# Editing a nanobody against UspA

The target is the putative universal stress protein UspA from Nonlabens ulvanivorans.

Target sequence: MKKILLPTDFSKASINAMEYAVQLFKNEKCTFYVLNTYEPVALYTSTTYGNDPGLDLEIGELFKKKSKEQVQKVIDEVSSKYEDEHHHYKVISTFNMLSIEVNQLVKDYNIELIIMGDKWSYWS

Starting nanobody, numbered sequentially along the chain: QVQLQESGGGLVQAGGSLRLSCAASGSISDDAITGWYRQAPGKQREFVAISSEDYINYAGSVKGRFTISRDNAKNTVYLQMNSLEPEDTAVYYCNVQDLKYEYWGQGTQVTVSA

A model of the two together, with the target as the first chain:
């Protein structure tokens, strides 16, 4: 079972990278960990912690829900186009910097390969 | 890439109303998280209102008086402010968030006189 990390910012480049990875591992037992990291500035700069501490939690849940839904949408599109019974997908949506999260996931899940389209648009 | 421009601020007497507009220079997704924040002199910026497709919330101090809304055809976010109080005096900022990207407007001054 190969464990492949696929970071995405939902750009065409990141989706193309995911499609490339899925085709590269055709007929191989793989778990694709599809990762979206988000950093909503409003949660860092909010002054509501002392006045309405539940609001920052609600905003965090809104972003987590949005991230999970968008990742699942991309998985559904890619997996329906490139059906493979050997492939499994895991959604990872987290409030973190990408580099920090990648390092944690590689260690925690024993990730074997990271496939990114970030050199073209993901980081810019 | 997307620029936000607020308008509709100004001077108003207590008890009055204003409607703020925030026009976006480009397309904003229907499920984007939109919001209004404000900053009074010498204070930190504070939350006023937030909206997404299935969720709306307000700061306790403005609940029942302010209404956030959105016109997707015009790429415009609104804040209707009723029963204004001197404590509402601030620069009001529009905010639009997608998962990786966040946009802020330049702000519009709202001044409420006693």
């Amino acid at each position: 079972m190969k464990k492949i990390l696929l970071p995405t910012d939902f750009s065409k480049a990141s989706i193309n990278a995911m499609e490339y990875a899925v085709q590269l591992f055709k007929n191989e037992k793989c778990t694709f960990y599809v990762l979206n990291t988000y950093e909503p500035v409003a949660l860092y700069t909010s002054t509501t912690y002392g006045n309405d501490p539940g609001l920052d939690l609600e905003i965090g849940e809104l972003f987590k829900k949005k991230s999970k839904e968008q990742v699942q949408k991309v998985i559904d599109e890619v997996s329906s186009k490139y059906e493979d019974e050997h492939h499994h997908y895991k959604v990872i949506s987290t409030f973190n910097m990408l580099s920090i999260e990648v390092n944690q996931l590689v260690k925690d899940y024993n990730i074997e390969l990271i496939i990114m389209g970030d050199k073209w648009s993901y980081w810019s | 890439q997307v620029q936000l421009q607020e308008s509709g601020g100004g001077l108003v007497q207590a008890g009055g109303s204003l409607r703020l507009s925030c026009a976006a220079s480009g397309s904003i997704s229907d499920d984007a998280i939109t919001g209004w924040y404000r900053q009074a002199p010498g204070k930190q910026r504070e939350f006023v209102a937030i909206s997404s497709e299935d969720y709306i919330n307000y700061a306790g101090s403005v609940k029942g008086r302010f209404t956030i809304s959105r016109d997707n055809a015009k790429n415009t976010v609104y804040l209707q402010m009723n029963s204004l109080e001197p404590e509402d005096t601030a620069v009001y900022y529009c905010n639009v968030q997608d998962l990786k990207y966040e946009y802020w407007g330049q702000g519009t001054q709202v001044t409420v006189s006693a």

All structures and outcomes here are computed, not measured, and real binding may differ.

## Round 1

The binder edit p.Ser52Lys, in CDR2, is predicted to weaken binding. Neither this variant nor the starting design has a reliable pose, so contacts cannot explain the result. The starting design remains the template, the best design so far.

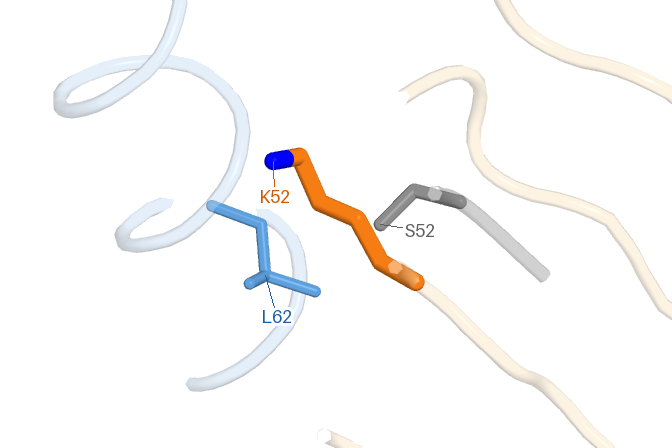
Close-up of p.Ser52Lys with target Leu62, showing the old side chain in gray, the new one in orange and target residues in blue. The close-ups each come from a single predicted structure, whose polar contacts are dashed; the discussion ignores those that don't recur across predictions.

## Round 2

With p.Ser52Gly, the modelled interface deteriorates. Glycine removes the side chain and loosens the backbone, but the pose is still too uncertain to suggest a cause. Ser52 stays.

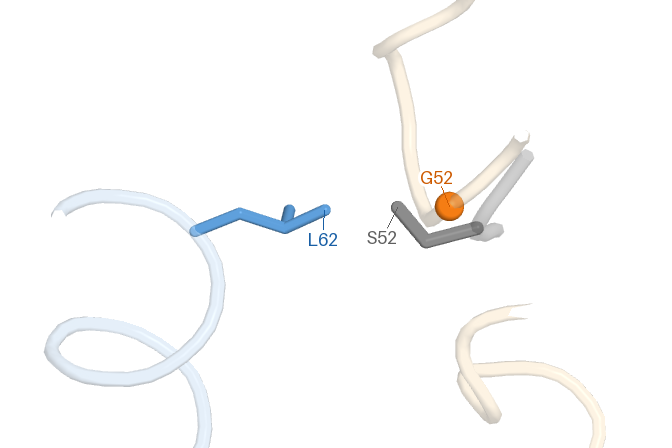
The p.Ser52Gly edit with target Leu62.

## Round 3

In CDR3, p.Leu99Phe is expected to enhance affinity greatly. The previously unsettled binder now adopts a defined pose, with Phe99 against target Gln70. The broad aromatic ring may offer a better packing surface than leucine. This variant becomes the template.

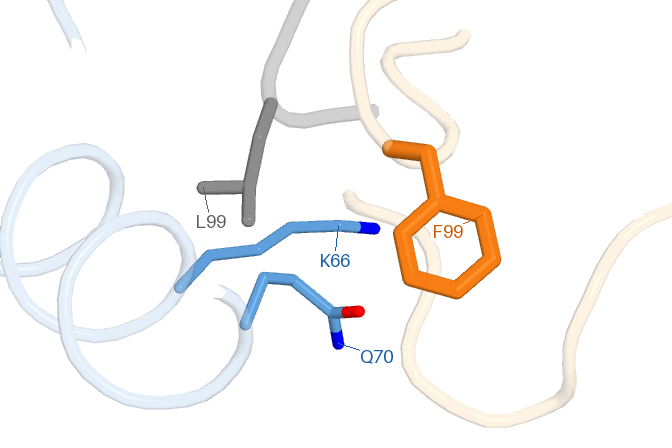
The p.Leu99Phe edit with target Lys66 and Gln70, the old binder overlaid on the new pose.

## Round 4

The CDR1 edit p.Asp31Ser is computed to be highly unfavorable. Asp31 makes a backbone hydrogen bond and a salt bridge to target Lys66, although it lies near the like-charged target Glu69. With serine the pose becomes uncertain, suggesting that this template depends on the charge pairing. Asp31 stays.

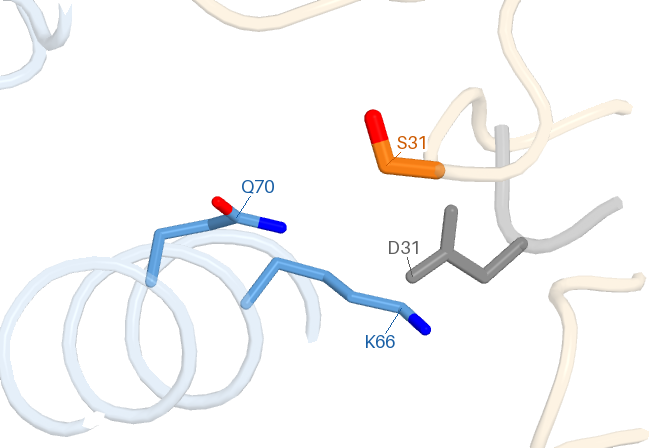
The p.Asp31Ser edit with target Lys66 and Gln70.

## Round 5

After p.Asp98Phe in CDR3, the modelled interaction gets much weaker. Asp98 has no consistent contact with the target, yet the variant loses its defined pose. The contacts do not explain this; perhaps aspartate supports the loop's shape. The edit is dropped.

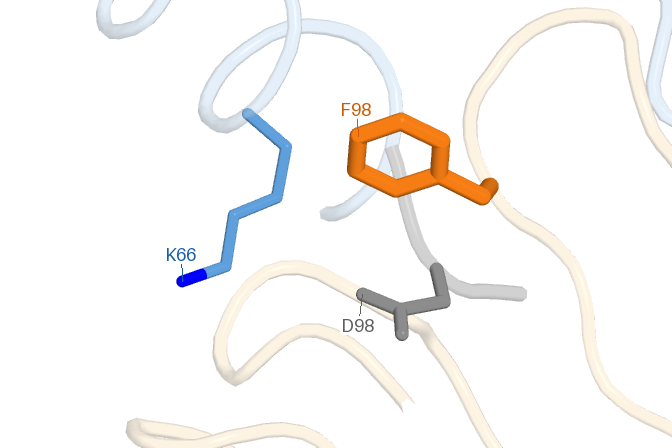
The p.Asp98Phe edit with target Lys66.

## Round 6

The modelled interface improves with p.Lys100Pro in CDR3. Lys100 only grazes target Asp9, Phe10 and Ser11, whereas proline rests against Phe10. Binder Phe99 gains packing on target Lys66 and Ser67, and binder Arg45 on target Thr45, while binder Gln44 and Phe47 lose target Thr47 and Thr48, respectively. Proline's rigid, nonpolar ring plausibly suits the aromatic surface and steadies the loop. Pro100 joins the template.

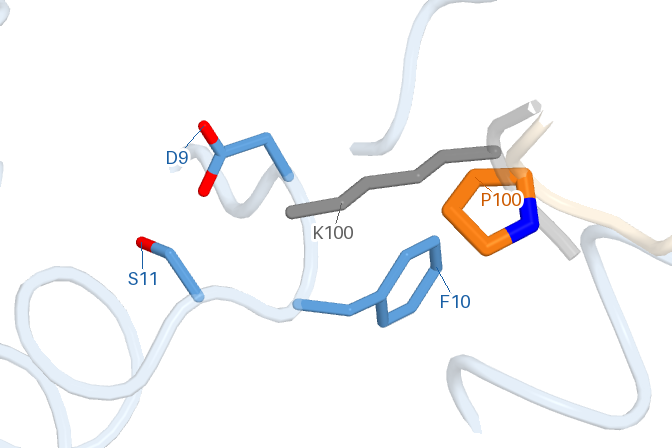
The p.Lys100Pro edit with target Asp9, Phe10 and Ser11.

## Round 7

Reversing a CDR3 charge with p.Glu102Arg is predicted to weaken binding sharply. Glu102 lies against target Pro40 and Val41 and hydrogen-bonds to the backbone of Val41 and Ala42. A carboxylate can accept bonds from backbone NH groups and arginine's side chain cannot, which may be why no reliable pose remains. Glu102 stays.

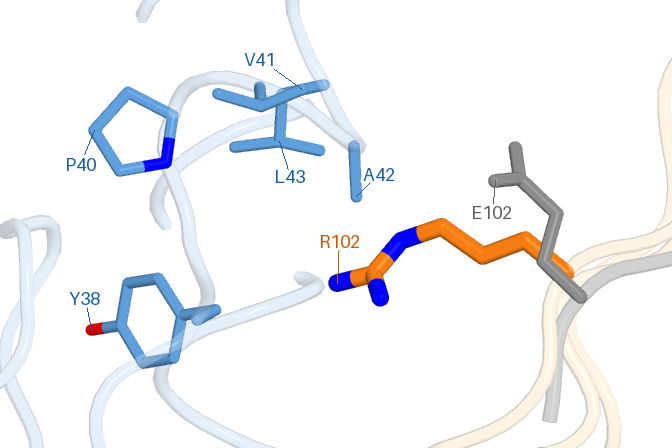
The p.Glu102Arg edit with target Pro40, Val41 and Ala42.

## Round 8

With p.Ile33Leu in CDR1, the modelled interface deteriorates markedly. Ile33 fits against target Leu62, Phe63 and Lys66; leucine keeps only Phe63. Binder Arg45, Phe47 and Ile50 also lose their packing on target Thr45, Ile59 and Leu62, respectively. The two isomers are similarly hydrophobic, so the position of the branch probably matters. Ile33 stays.

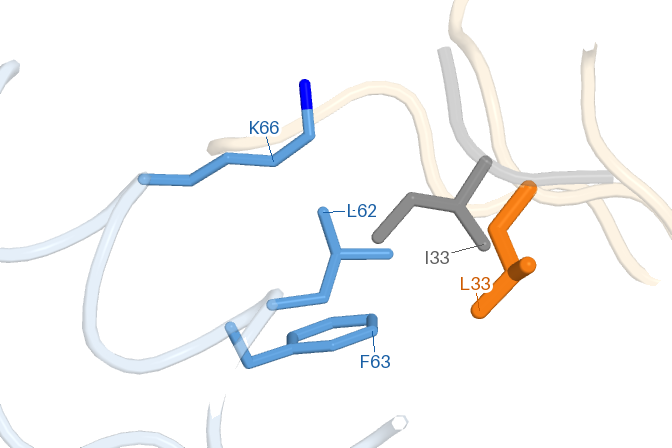
The p.Ile33Leu edit with target Leu62, Phe63 and Lys66.

## Round 9

The CDR2 edit p.Tyr55Phe is expected to reduce affinity substantially. Tyr55 hydrogen-bonds to target Glu58 and packs against Glu58 and Leu62. Phenylalanine loses that bond and lies against target Leu55, Glu58 and Ile59 instead, while binder Ile33, Phe47 and Ile50 each lose packing. The hydroxyl appears to hold the ring in register with the target helix. Tyr55 is retained.

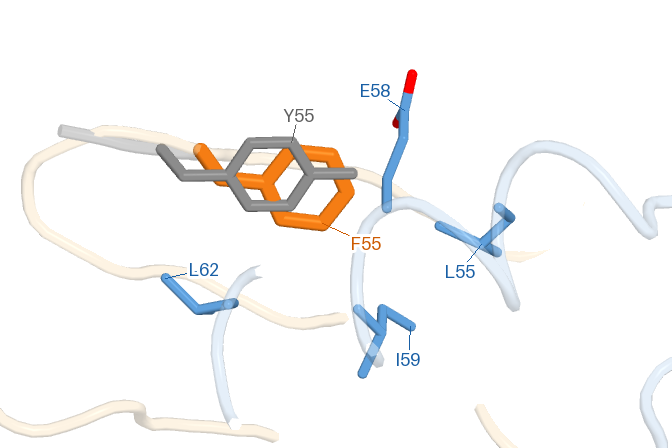
The p.Tyr55Phe edit with target Leu55, Glu58, Ile59 and Leu62.

## Round 10

The edit p.Ser52Asp is computed to be favorable. Serine merely brushes target Leu62, but aspartate packs against target Lys66 and forms a salt bridge with it. Binder Glu53 also pairs with Lys66, while binder Asp31 gives up its own bridge and binder Arg45 leaves target Thr45. Charge complementarity is the likely benefit, consistent with lysine and glycine not helping earlier, albeit on an unsettled template. Asp52 is carried forward.

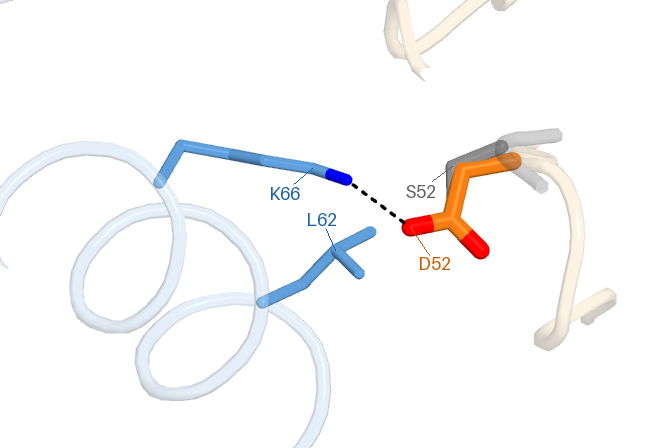
The p.Ser52Asp edit with target Leu62 and Lys66.

## Round 11

The modelled interaction gets weaker with p.Ile33Val. Valine keeps isoleucine's contacts with target Leu62, Phe63 and Lys66, and binder Ile50 gains Phe63, so the contacts alone do not explain the decline. Valine has the same branch point but is a carbon shorter, and may fill the space less well. The template is unchanged.

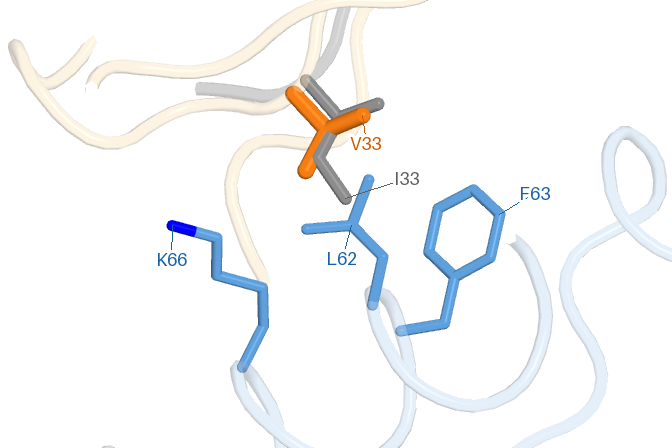
The p.Ile33Val edit with target Leu62, Phe63 and Lys66.

## Round 12

The edit p.Glu102Asp is expected to reduce affinity severely. The charge is preserved, yet the pose becomes unreliable. Aspartate is probably too short to reproduce glutamate's bonds to the backbone of target Val41 and Ala42. Together with the arginine result, this suggests that both reach and chemistry matter. Glu102 stays.

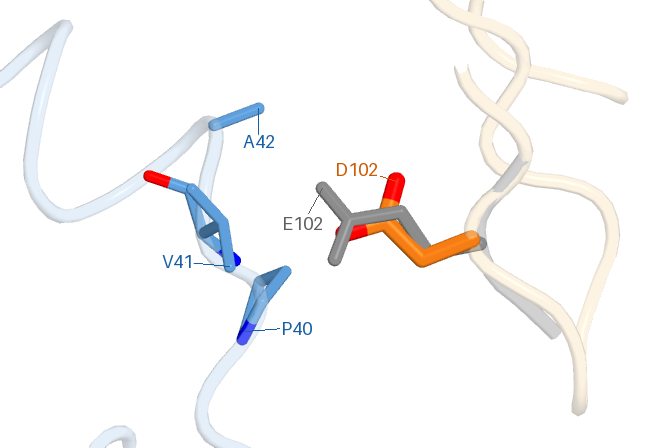
The p.Glu102Asp edit with target Pro40, Val41 and Ala42, the variant overlaid on the template's pose.

## Round 13

Introducing p.Ile33Arg is computed to be strongly unfavorable. Isoleucine's packing on target Leu62, Phe63 and Lys66 gives way to an uncertain pose. A long, positive side chain presumably fits poorly on a hydrophobic patch bordered by lysine. Ile33 is kept.

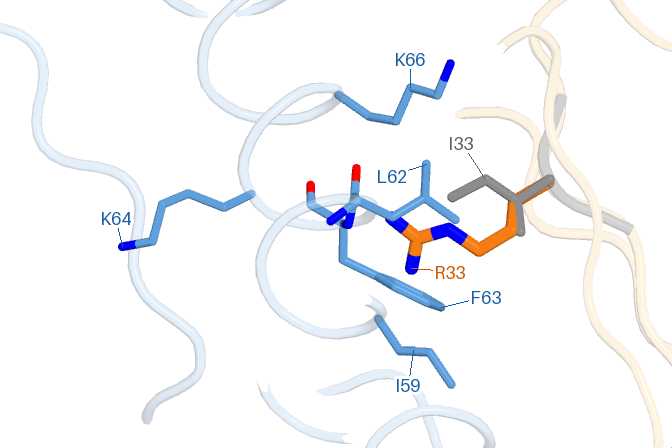
The p.Ile33Arg edit with target Leu62, Phe63 and Lys66, the variant overlaid on the template's pose.

## Round 14

With p.Asp31Gln, predicted binding is essentially unchanged. Glutamine keeps the backbone hydrogen bond to target Lys66 and removes the like charge near target Glu69. Binder Tyr37 gains target Ser46, and binder Asp52 gains target Leu62. The charge at position 31 may be dispensable now that binder Asp52 and Glu53 pair with Lys66, although serine is not retested on this template. The edit is not adopted.

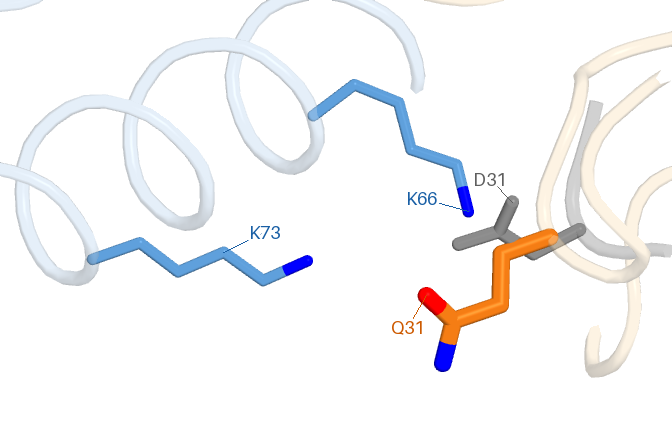
The p.Asp31Gln edit with target Lys66 and Lys73.

## Round 15

The edit p.Phe99Gly is predicted to weaken binding. In this template the ring sits among target Phe10, Tyr38, Lys66, Ser67 and Gln70, whereas glycine scarcely reaches Gln70. New packing of binder Asp52 on target Leu62 apparently cannot make up for the emptied space. Phe99 stays.

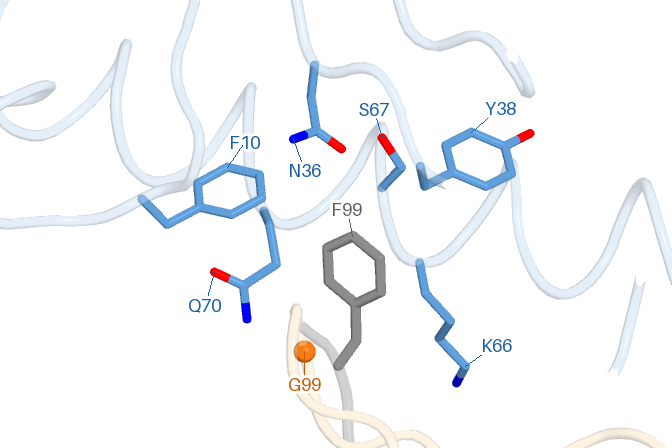
The p.Phe99Gly edit with target Phe10, Tyr38, Lys66, Ser67 and Gln70.

## Round 16

Following p.Pro100Ser, the modelled interface deteriorates considerably. Serine trades proline's contact with target Phe10 for packing on target Asp9 and a hydrogen bond to target Asn36. Binder Phe99 loses target Tyr38 and Lys66, and binder Asp31 moves away from target Glu69. As with lysine, a more flexible residue seems to seat the neighboring ring less well. Pro100 is retained.

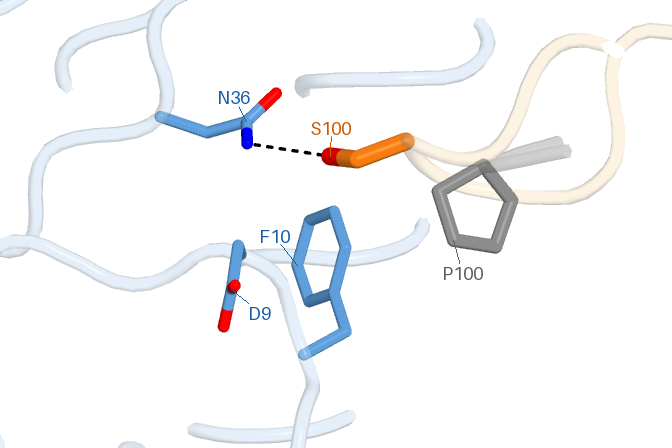
The p.Pro100Ser edit with target Asp9, Phe10 and Asn36.

## Round 17

The CDR3 edit p.Gln97Leu leaves expected affinity about the same. Both side chains lie against target Phe63, and added packing of binder Ile50 on Phe63 and binder Asp52 on target Leu62 brings no clear gain. This position seems to tolerate a polar or nonpolar residue of similar size. Gln97 stays.

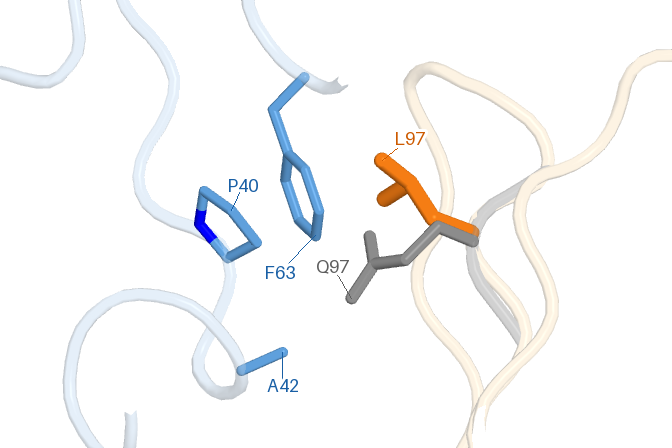
The p.Gln97Leu edit with target Pro40, Ala42 and Phe63.

## The final design

The best design carries p.Leu99Phe, p.Lys100Pro and p.Ser52Asp. It is predicted to bind far more strongly than the starting nanobody, and its interface is modelled with confidence.

Final sequence: QVQLQESGGGLVQAGGSLRLSCAASGSISDDAITGWYRQAPGKQREFVAISDEDYINYAGSVKGRFTISRDNAKNTVYLQMNSLEPEDTAVYYCNVQDFPYEYWGQGTQVTVSA

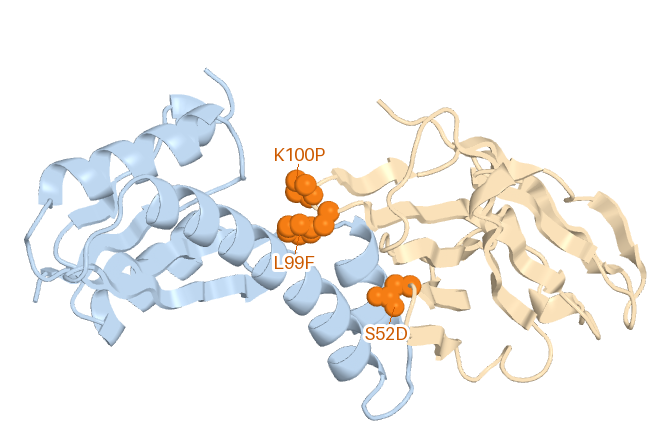
The final complex, with the target in pale blue, the binder in pale orange and side chains that differ from the start as orange spheres.

## What this target wants

The predictions favor close nonpolar packing along the target helix bearing Leu55, Ile59, Leu62 and Phe63, supplied by binder Ile33, Phe47 and Ile50. At position 33, isoleucine outperforms leucine, valine and arginine. In CDR3, they favor an aromatic ring at 99, between target Phe10, Tyr38 and the helix, followed by a rigid proline against Phe10.

The favored polar contacts are specific. Target Lys66 pairs with acidic binder residues at 52 and 53. Target Glu58 hydrogen-bonds with the hydroxyl of binder Tyr55 and with binder Asn57. The backbone of target Val41 and Ala42 calls for a full-length glutamate at binder position 102, with framework Tyr37 and Trp104 packing nearby.

Binder position 97 tolerates leucine, and 31 tolerates glutamine once Asp52 is present. The predictions argue against positive charge at 33, 52 or 102, glycine at 99, flexibility at 100 and phenylalanine at 98. They also caution against seemingly conservative swaps that move the branch at 33, remove the hydroxyl at 55 or shorten the acid at 102.